Scientist: What surface does this nanobody cover on its target, a putative superoxide reductase from Bacteroidota?

The target sequence is: MPRVFKAIEIEKEEKEIKRDYLDRHMPHVICPDEVKRGEKFAVKVKLGDEYPHPDDHDHYISLIQLWNRETLLAEARYTAGVYGTLPSHVEIDFYIVAPDVSMNLSAMSVCTKHGLWQSEDRAVKVI

The starting binder is: QVQLVETGGGLVQAGGSLRLSCAASGNIKGITVNGWYRQAPGKQRELVAAIFVTGTIVYADSVQGRFTISRDNAKNAVYLQMNSLTPEDTAVYFCNAARFNFNKGPGMTQYWGQGTQVTVSS

Folding the sequences together gives this model.
């Protein structure tokens, strides 16, 4: 790369590092928009769109939680190395039964080094 | 509106113990998790321990088995018992409280104390 393009690449690298940090920690709730009352359905929680998270002894995702509004539905605890000690998109499928009323789901993740992260809300209509 | 005040820091010899306290005041309804973080000079702030309203507790691996987080709901206080301290534990310790948000992404609404210094000498 020419010296001029090197300067542009450095700025891009700095922005990519910040985007990497935010992306790799953010949980995402993936599930149907609508479910039938009493139907068992899967709710996937997956961290990051583009950037996997480390799986090191002292730096890994140790906890994923699924919440409906302010009610904890389920949680999964991980130990270090269960994703092969290499960066991975940590993910889990929770299977729950649709209640009588619509839900507003969210997920929490805990990075052992960088703390707590909450997903955006995910509305699920119960029909 | 949530104020957090840490106490209990200080100077201690290696192998010693300290107990940090965090008093919460203000509009504390809806706090779903309390935590302790620490920051050593020249390093990023890092998680030490967190306790959820559900009773779930997580620890950083470096403090597992040595530190204990607890909560007294009657006093609106969160504690960190630190045993078997080493110089590597020297840092400013920050109390944290987080409120569950339905309308924001990414992240939670978080409140921070001003920090208390813990210094572990050899």
């Amino acid at each position: 790369m020419p010296r001029v393009f090197k300067a542009i690449e450095i700025e891009k690298e700095e922005k990519e590092i910040k985007r990497d940090y935010l992306d790799r920690h953010m949980p995402h709730v993936i599930c149907p928009d609508e479910v039938k009352r009493g139907e068992k359905f899967a709710v996937k929680v997956k961290l990051g769109d583009e950037y996997p998270h480390p799986d090191d002894h002292d730096h890994y995702i140790s906890l994923i939680q699924l919440w409906n509004r302010e009610t904890l539905l389920a949680e999964a605890r991980y130990t270090a190395g269960v994703y092969g000690t290499l960066p991975s998109h940590v993910e889990i499928d929770f299977y729950i039964v649709a209640p009588d009323v619509s839900m507003n789901l969210s997920a929490m993740s805990v990075c052992t080094k960088h703390g707590l992260w909450q997903s955006e809300d995910r509305a699920v209509k119960v029909i | 509106q949530v104020q957090l005040v840490e106490t209990g820091g200080g100077l201690v010899q290696a192998g010693g113990s300290l107990r940090l306290s965090c008093a919460a005041s203000g509009n504390i309804k809806g706090i779903t998790v309390n935590g302790w973080y620490r920051q050593a000079p020249g390093k990023q702030r890092e998680l030490v321990a967190a306790i959820f309203v559900t009773g779930t507790i997580v620890y950083a691996d470096s403090v597992q088995g040595r530190f204990t987080i607890s909560r007294d709901n009657a006093k609106n206080a969160v504690y960190l018992q630190m045993n078997s301290l080493t110089p590597e534990d020297t840092a400013v310790y920050f109390c944290n409280a987080a409120r569950f948000n339905f309308n924001k992404g990414p992240g939670m609404t978080q409140y921070w104390g001003q920090g208390t210094q813990v210094t572990v000498s050899s």

Colleague: It covers a face of beta strands and their adjoining loops. Target Leu63, Trp67, Met108, Val110 and Leu116 offer nonpolar surface, among polar residues such as Glu75 and Gln118. The binder meets them with all three CDR loops and part of its framework. Numbering is sequential along each chain, with no antibody scheme. All structures and binding effects here are predicted by a model, not measured in a laboratory.

Scientist: With the starting binder as the baseline, what does F100P+P106I do in CDR3?

Colleague: Binder Phe100 rests against target Trp67, Met108 and Gln118, and binder Pro106 against target Met26. Computed binding goes down sharply. The new proline only grazes target Gln118, the isoleucine hardly reaches target Arg3 and Phe5, and the binder shifts. Lost packing is a likely cause, though the two changes cannot be separated.

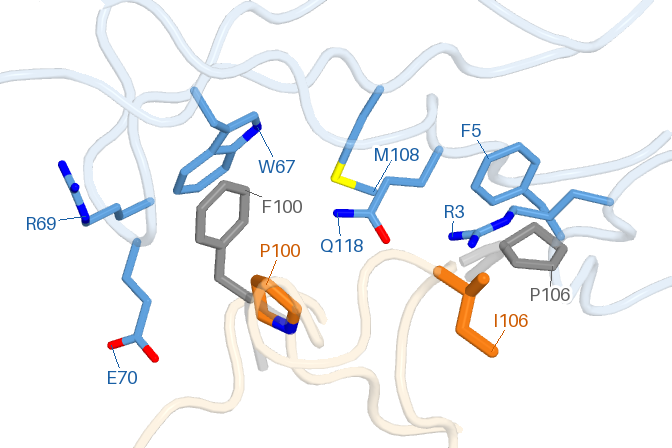
F100P+P106I near target Phe5, Trp67, Met108 and Gln118, with old side chains gray, new ones orange and target residues blue. In every panel, a dashed line is a polar contact in that particular model; some don't hold up in repeat predictions, and the text doesn't count them.

Scientist: What about K104G, in the same loop?

Colleague: Binder Lys104 has no consistent contact with the target. With glycine, computed binding goes up, and this variant becomes the baseline. Binder Gly104 takes over from its neighbor Asn103 in making a backbone hydrogen bond to target Asp121, and binder Met108 gains one to target Gln118. Glycine's backbone freedom may let the loop settle more comfortably.

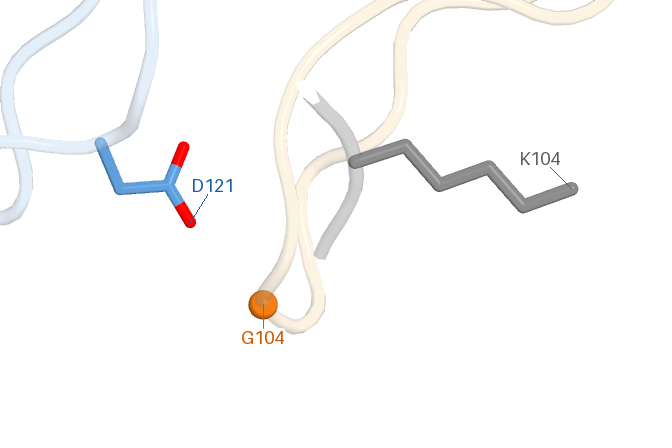
K104G beside target Asp121, with the old binder laid onto the new pose.

Scientist: How does F52Y fare in CDR2?

Colleague: Binder Phe52 sits among target Leu63, Gln65, Met108, Val110 and Leu116. Adding the hydroxyl sends computed binding far down. Tyrosine touches target Gln65, Trp67 and Met108 but loses both leucines and the valine. This largely nonpolar spot probably accommodates a polar tip poorly.

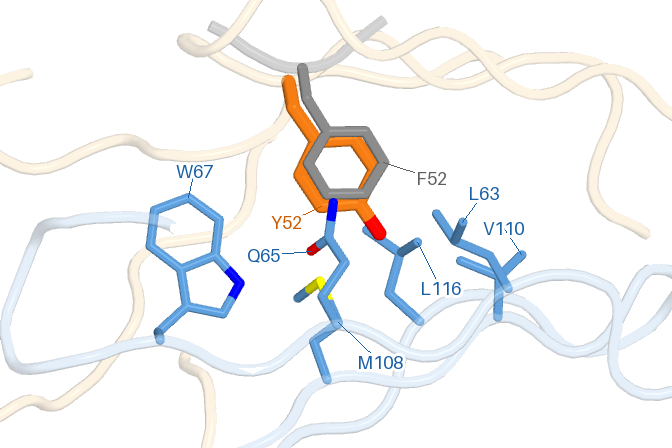
F52Y among target Leu63, Gln65, Trp67, Met108, Val110 and Leu116.

Scientist: And V58Q+F102Y?

Colleague: In CDR2, binder Val58 touches target Leu63, while in CDR3, binder Phe102 lies against target Arg69 and Glu70. Computed binding drops steeply. The glutamine hydrogen-bonds to target Ser62 and contacts target Leu63 and Val110, but the tyrosine only brushes target Glu70. The binder moves and loses its bond to target Asp121. Those losses may outweigh the new contacts, with neither change singled out.

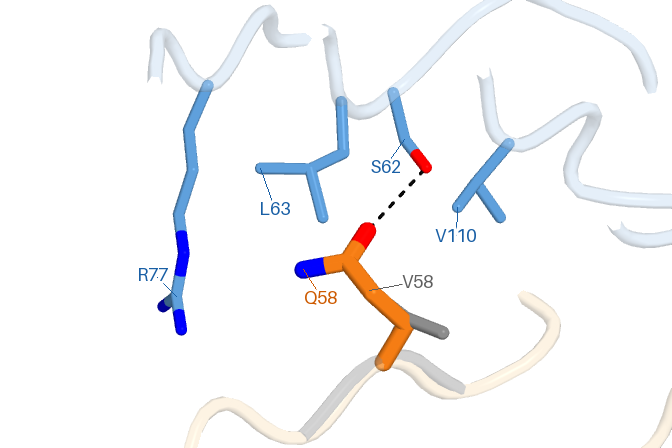
V58Q near target Ser62, Leu63, Arg77 and Val110, with the old binder laid onto the new pose.

Scientist: What happens with A98L, at the base of CDR3?

Colleague: Binder Ala98 makes no lasting target contact. Computed binding goes down with leucine. It reaches target Leu116, but the pose shifts, and binder Tyr37, Leu47 and Phe52 lose target Gly115, Thr112 and Val110, respectively. The added bulk seems to disturb how the binder sits.

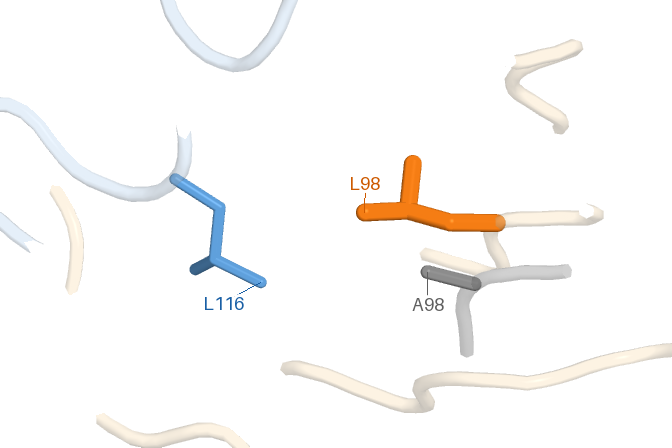
A98L beside target Leu116.

Scientist: What does T56N do in CDR2?

Colleague: Binder Thr56 both nestles against target Glu75 and hydrogen-bonds to it. The change brings a large fall in computed binding. Asparagine keeps the bond without the packing, and framework contacts with target Thr112 and Lys113 disappear. Threonine's branched shape probably matters alongside its polarity.

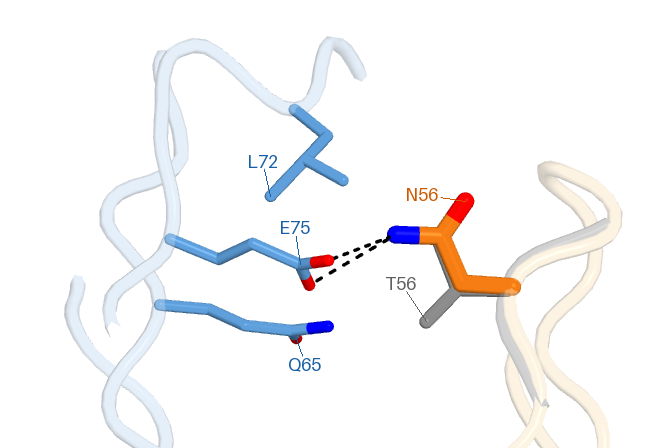
T56N near target Gln65, Leu72 and Glu75, with the old binder laid onto the new pose.

Scientist: And I57P, next door?

Colleague: Binder Ile57 makes a backbone hydrogen bond to target Arg77. Computed binding goes far down. The bond survives, but the binder repositions and gives up framework contacts along target Lys113, His114 and Gly115. Proline's constrained backbone may distort this end of CDR2.

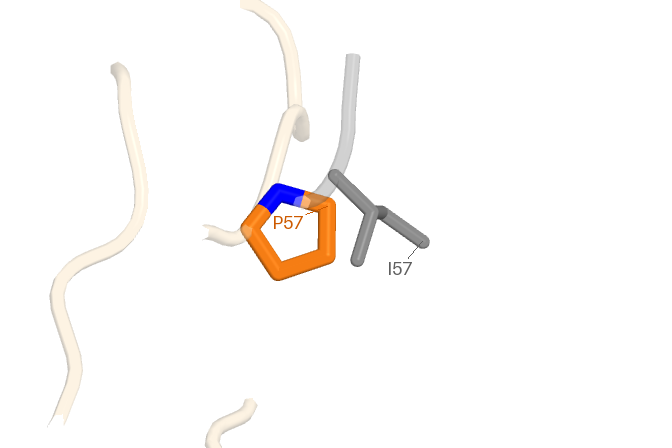
I57P, with no target residue close enough to be drawn.

Scientist: Back in CDR3, what comes of F100S?

Colleague: The ring of binder Phe100 covers target Trp67, Met108 and Gln118. Serine takes computed binding down. It only skims the latter two, while binder Phe102 picks up contacts with target Trp67 and Met108. That apparently fails to replace a large nonpolar side chain at position 100.

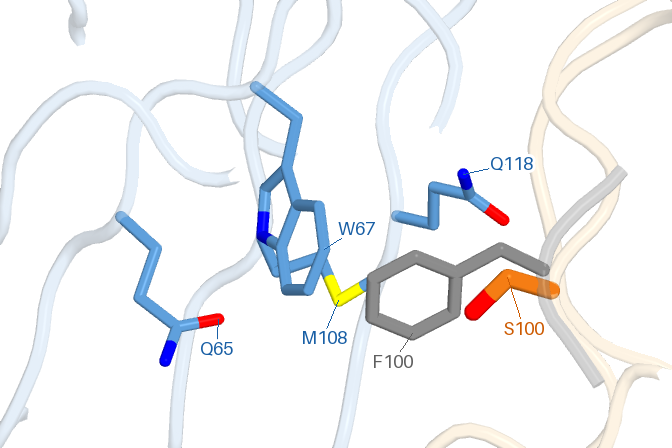
F100S near target Gln65, Trp67, Met108 and Gln118.

Scientist: And F100M?

Colleague: Binder Phe100 again starts against target Trp67, Met108 and Gln118. Computed binding rises, so F100M joins K104G in the baseline. Methionine keeps all those partners, and binder Phe102 gains target Trp67, although binder Phe52 loses target Leu63. A flexible nonpolar chain may fill the site while leaving room for the nearby ring.

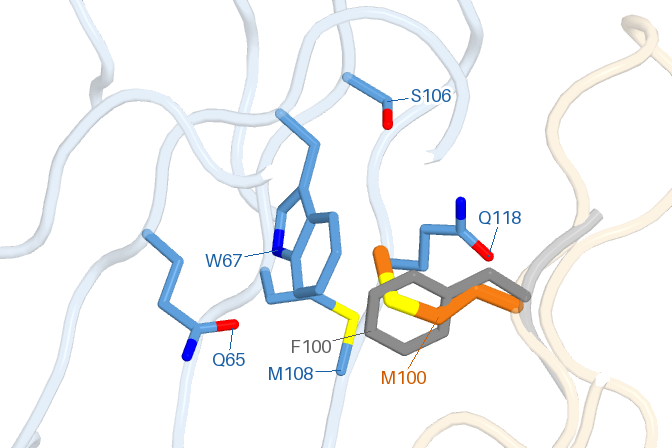
F100M near target Gln65, Trp67, Ser106, Met108 and Gln118.

Scientist: How does F102Y+N103H compare?

Colleague: Binder Phe102 now contacts target Trp67, Arg69 and Glu70, with a backbone hydrogen bond to target Asn104. Binder Asn103 just brushes target Asp121. Computed binding goes down. Histidine's contact is equally faint, tyrosine keeps only target Arg69 and Glu70, and binder Asp61 loses target Tyr60. The site may prefer phenylalanine, but both variants with F102Y carry another change, so that is uncertain.

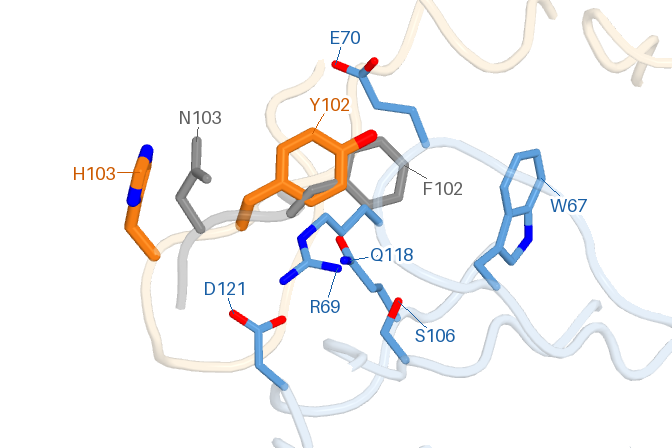
F102Y+N103H near target Trp67, Arg69, Glu70 and Asp121.

Scientist: What about N101D+M108L, also in CDR3?

Colleague: Binder Asn101 has a backbone hydrogen bond to target Gln118, and binder Met108 lies against the target's Met108, Leu116 and Gln118. Computed binding goes up, and both changes enter the baseline. Aspartate keeps the backbone bond, and leucine keeps target Met108 and Leu116. Binder Phe52 regains target Leu63, while binder Val58 loses target Val110. Leucine may fit more snugly, but the contacts do not clearly explain the gain or assign it to either change.

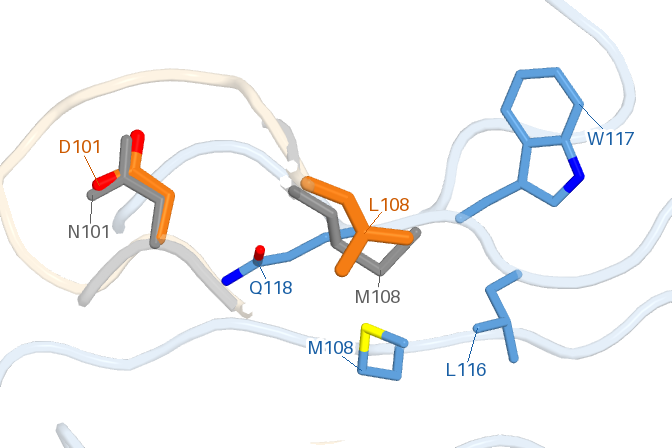
N101D+M108L near target Met108, Leu116, Trp117 and Gln118.

Scientist: What follows from P106L+L108T?

Colleague: Binder Pro106 has no stable partner in this baseline, while binder Leu108 touches target Met108 and Leu116. Computed binding falls a long way. The new leucine finds no stable partner either, and threonine trades the nonpolar contacts for a hydrogen bond to target Gln118. The binder shifts and sheds framework contacts. Lost packing at position 108 is a plausible cause, though removing the proline could also contribute.

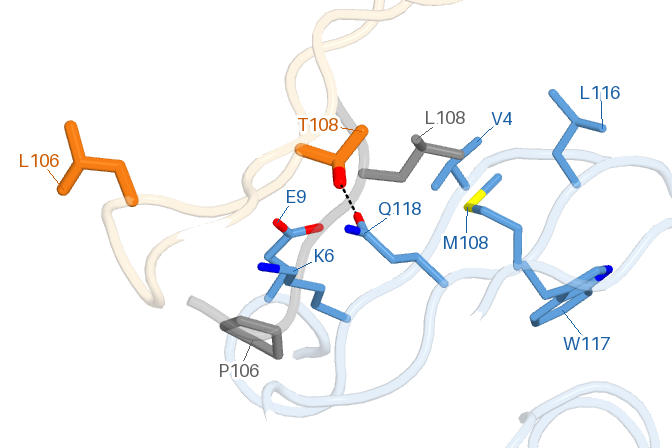
P106L+L108T near target Val4, Lys6, Met108, Leu116 and Gln118.

Scientist: Returning to CDR2, what does F52A do?

Colleague: Binder Phe52 presses against target Leu63, Gln65, Met108 and Val110. Without the ring, computed binding goes down sharply. Alanine scarcely reaches target Met108 and Leu116, the pose changes, and framework contacts with target Thr112, Lys113 and Gly115 are lost. Together with F52Y, this suggests a site that needs both bulk and a nonpolar tip.

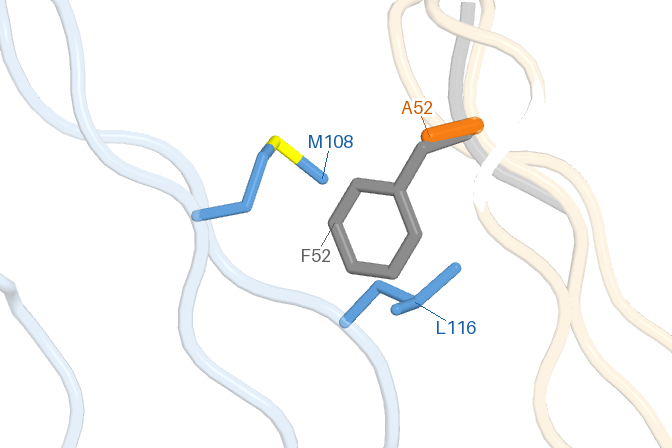
F52A near target Met108 and Leu116, with the old binder laid onto the new pose.

Scientist: How about L108V in CDR3?

Colleague: Binder Leu108 leans on target Met108 and Leu116. There is a large drop in computed binding. Valine touches target Phe5 instead, in a shifted pose where binder Asp101 forms a salt bridge with target Arg3. Valine is shorter and branches nearer the backbone, so it may be unable to reach the original patch.

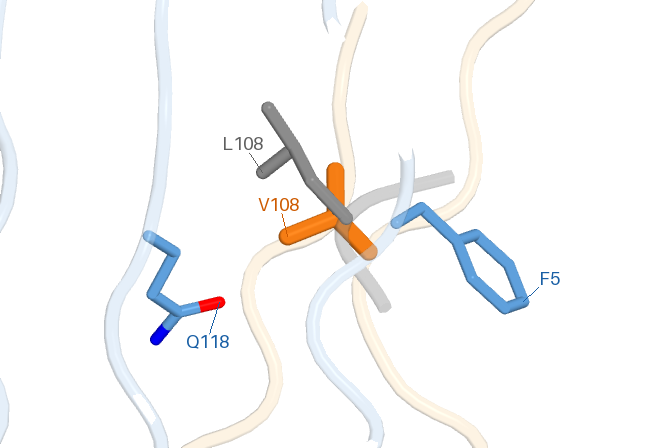
L108V near target Phe5 and Gln118, with the old binder laid onto the new pose.

Scientist: And L108Q?

Colleague: This replaces the same leucine on target Met108 and Leu116, and computed binding again goes far down. Glutamine also ends up against target Phe5, and the binder's backbone bonds from Asp101 and Gly104 to target Gln118 and Asp121 disappear. It has the length, but its amide is probably too polar for the patch.

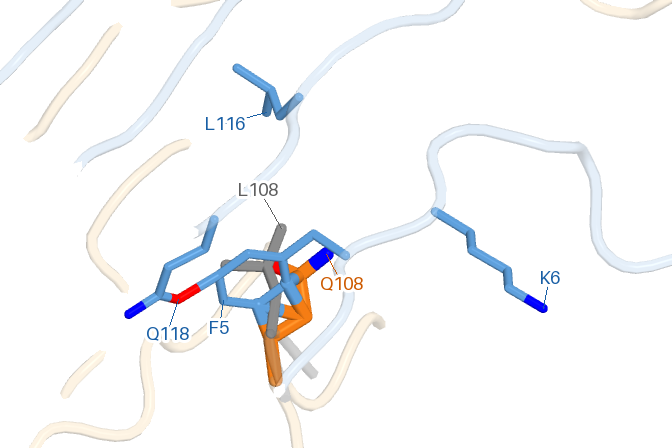
L108Q near target Phe5, Lys6, Leu116 and Gln118, with the old binder laid onto the new pose.

Scientist: What is the effect of A98I?

Colleague: Binder Ala98 now lightly touches target Leu116. Isoleucine drives computed binding steeply down. It makes fuller contact with that leucine, while binder Asp61 stops packing against target Tyr60. These differences hardly explain so large a fall, although with A98L they suggest there is little room here.

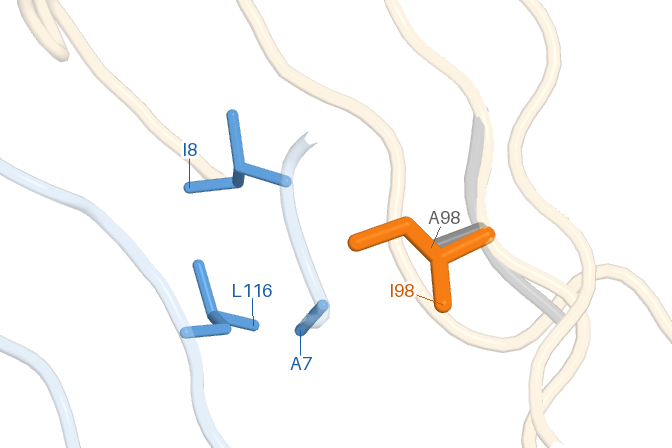
A98I near target Ala7, Ile8 and Leu116, with the old binder laid onto the new pose.

Scientist: What about M100F+D101N, which restores two starting residues?

Colleague: Binder Met100 contacts target Trp67, Met108 and Gln118, and binder Asp101 has a backbone bond to that glutamine. Computed binding goes down by a wide margin. The restored residues keep those contacts, but binder Phe102 loses target Trp67. This fits the idea that methionine leaves room for that ring, though losing aspartate's charge may matter too.

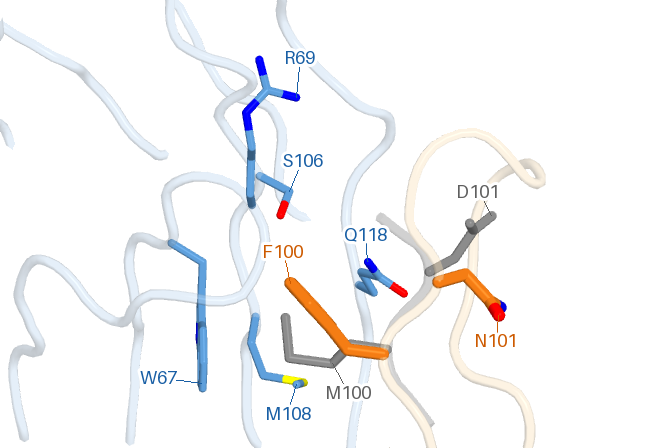
M100F+D101N near target Trp67, Arg69, Ser106, Met108 and Gln118.

Scientist: And I57L+G105Y, across CDR2 and CDR3?

Colleague: Binder Ile57 bonds through its backbone to target Arg77, and binder Gly105 has no regular target contact. Computed binding declines. Leucine keeps the bond and tyrosine finds no steady partner, while binder Thr32 and Val58 lose target Trp67 and Leu63, respectively. Either change could be altering loop shape.

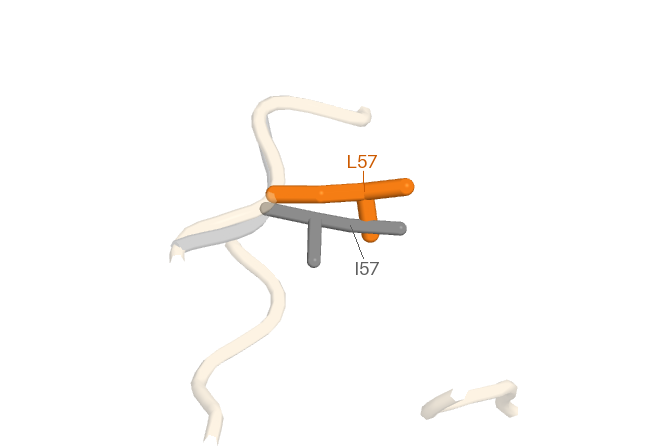
I57L, with no target residue close enough to be drawn.

Scientist: Which design comes out best overall?

Colleague: The one carrying F100M+N101D+K104G+M108L. Its computed binding is far above that of the starting binder, and its interface is predicted with confidence.

Its sequence is: QVQLVETGGGLVQAGGSLRLSCAASGNIKGITVNGWYRQAPGKQRELVAAIFVTGTIVYADSVQGRFTISRDNAKNAVYLQMNSLTPEDTAVYFCNAARMDFNGGPGLTQYWGQGTQVTVSS

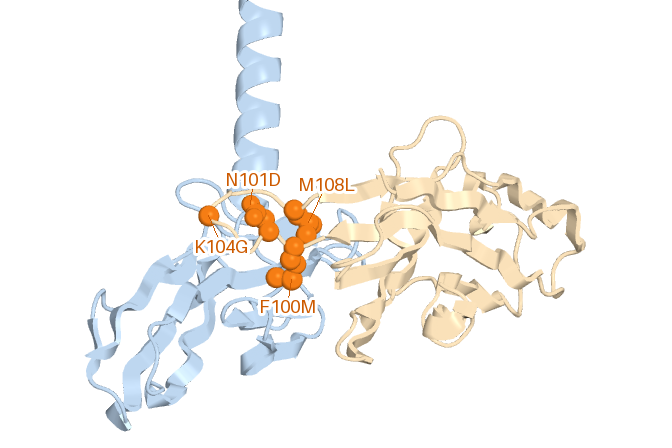
The whole final complex, with the target pale blue, the binder pale orange and the side chains that differ from the start as orange spheres.

Scientist: So what does this target want from a binder?

Colleague: The predictions favor well-fitted nonpolar side chains over the target's strands. Binder Phe52 covers target Leu63, Gln65, Met108 and Val110, and binder Met100 and Phe102 share target Trp67. Binder position 108 needs a nonpolar chain with enough reach, such as leucine, for target Met108 and Leu116. Around these, the favored binder has Thr56 against target Glu75, and backbone hydrogen bonds from Ile57, Asp101 and a flexible Gly104 to target Arg77, Gln118 and Asp121, respectively. Its framework residues Tyr37, Glu46 and Leu47 hold the target loop from Thr112 to Gly115.

On the binder, the predictions argue against shrinking Phe52 or adding a hydroxyl to it, enlarging Ala98, and placing asparagine at 56, proline at 57, serine at 100 or a short or polar residue at 108. A new contact tends not to raise computed binding when it costs the surrounding fit.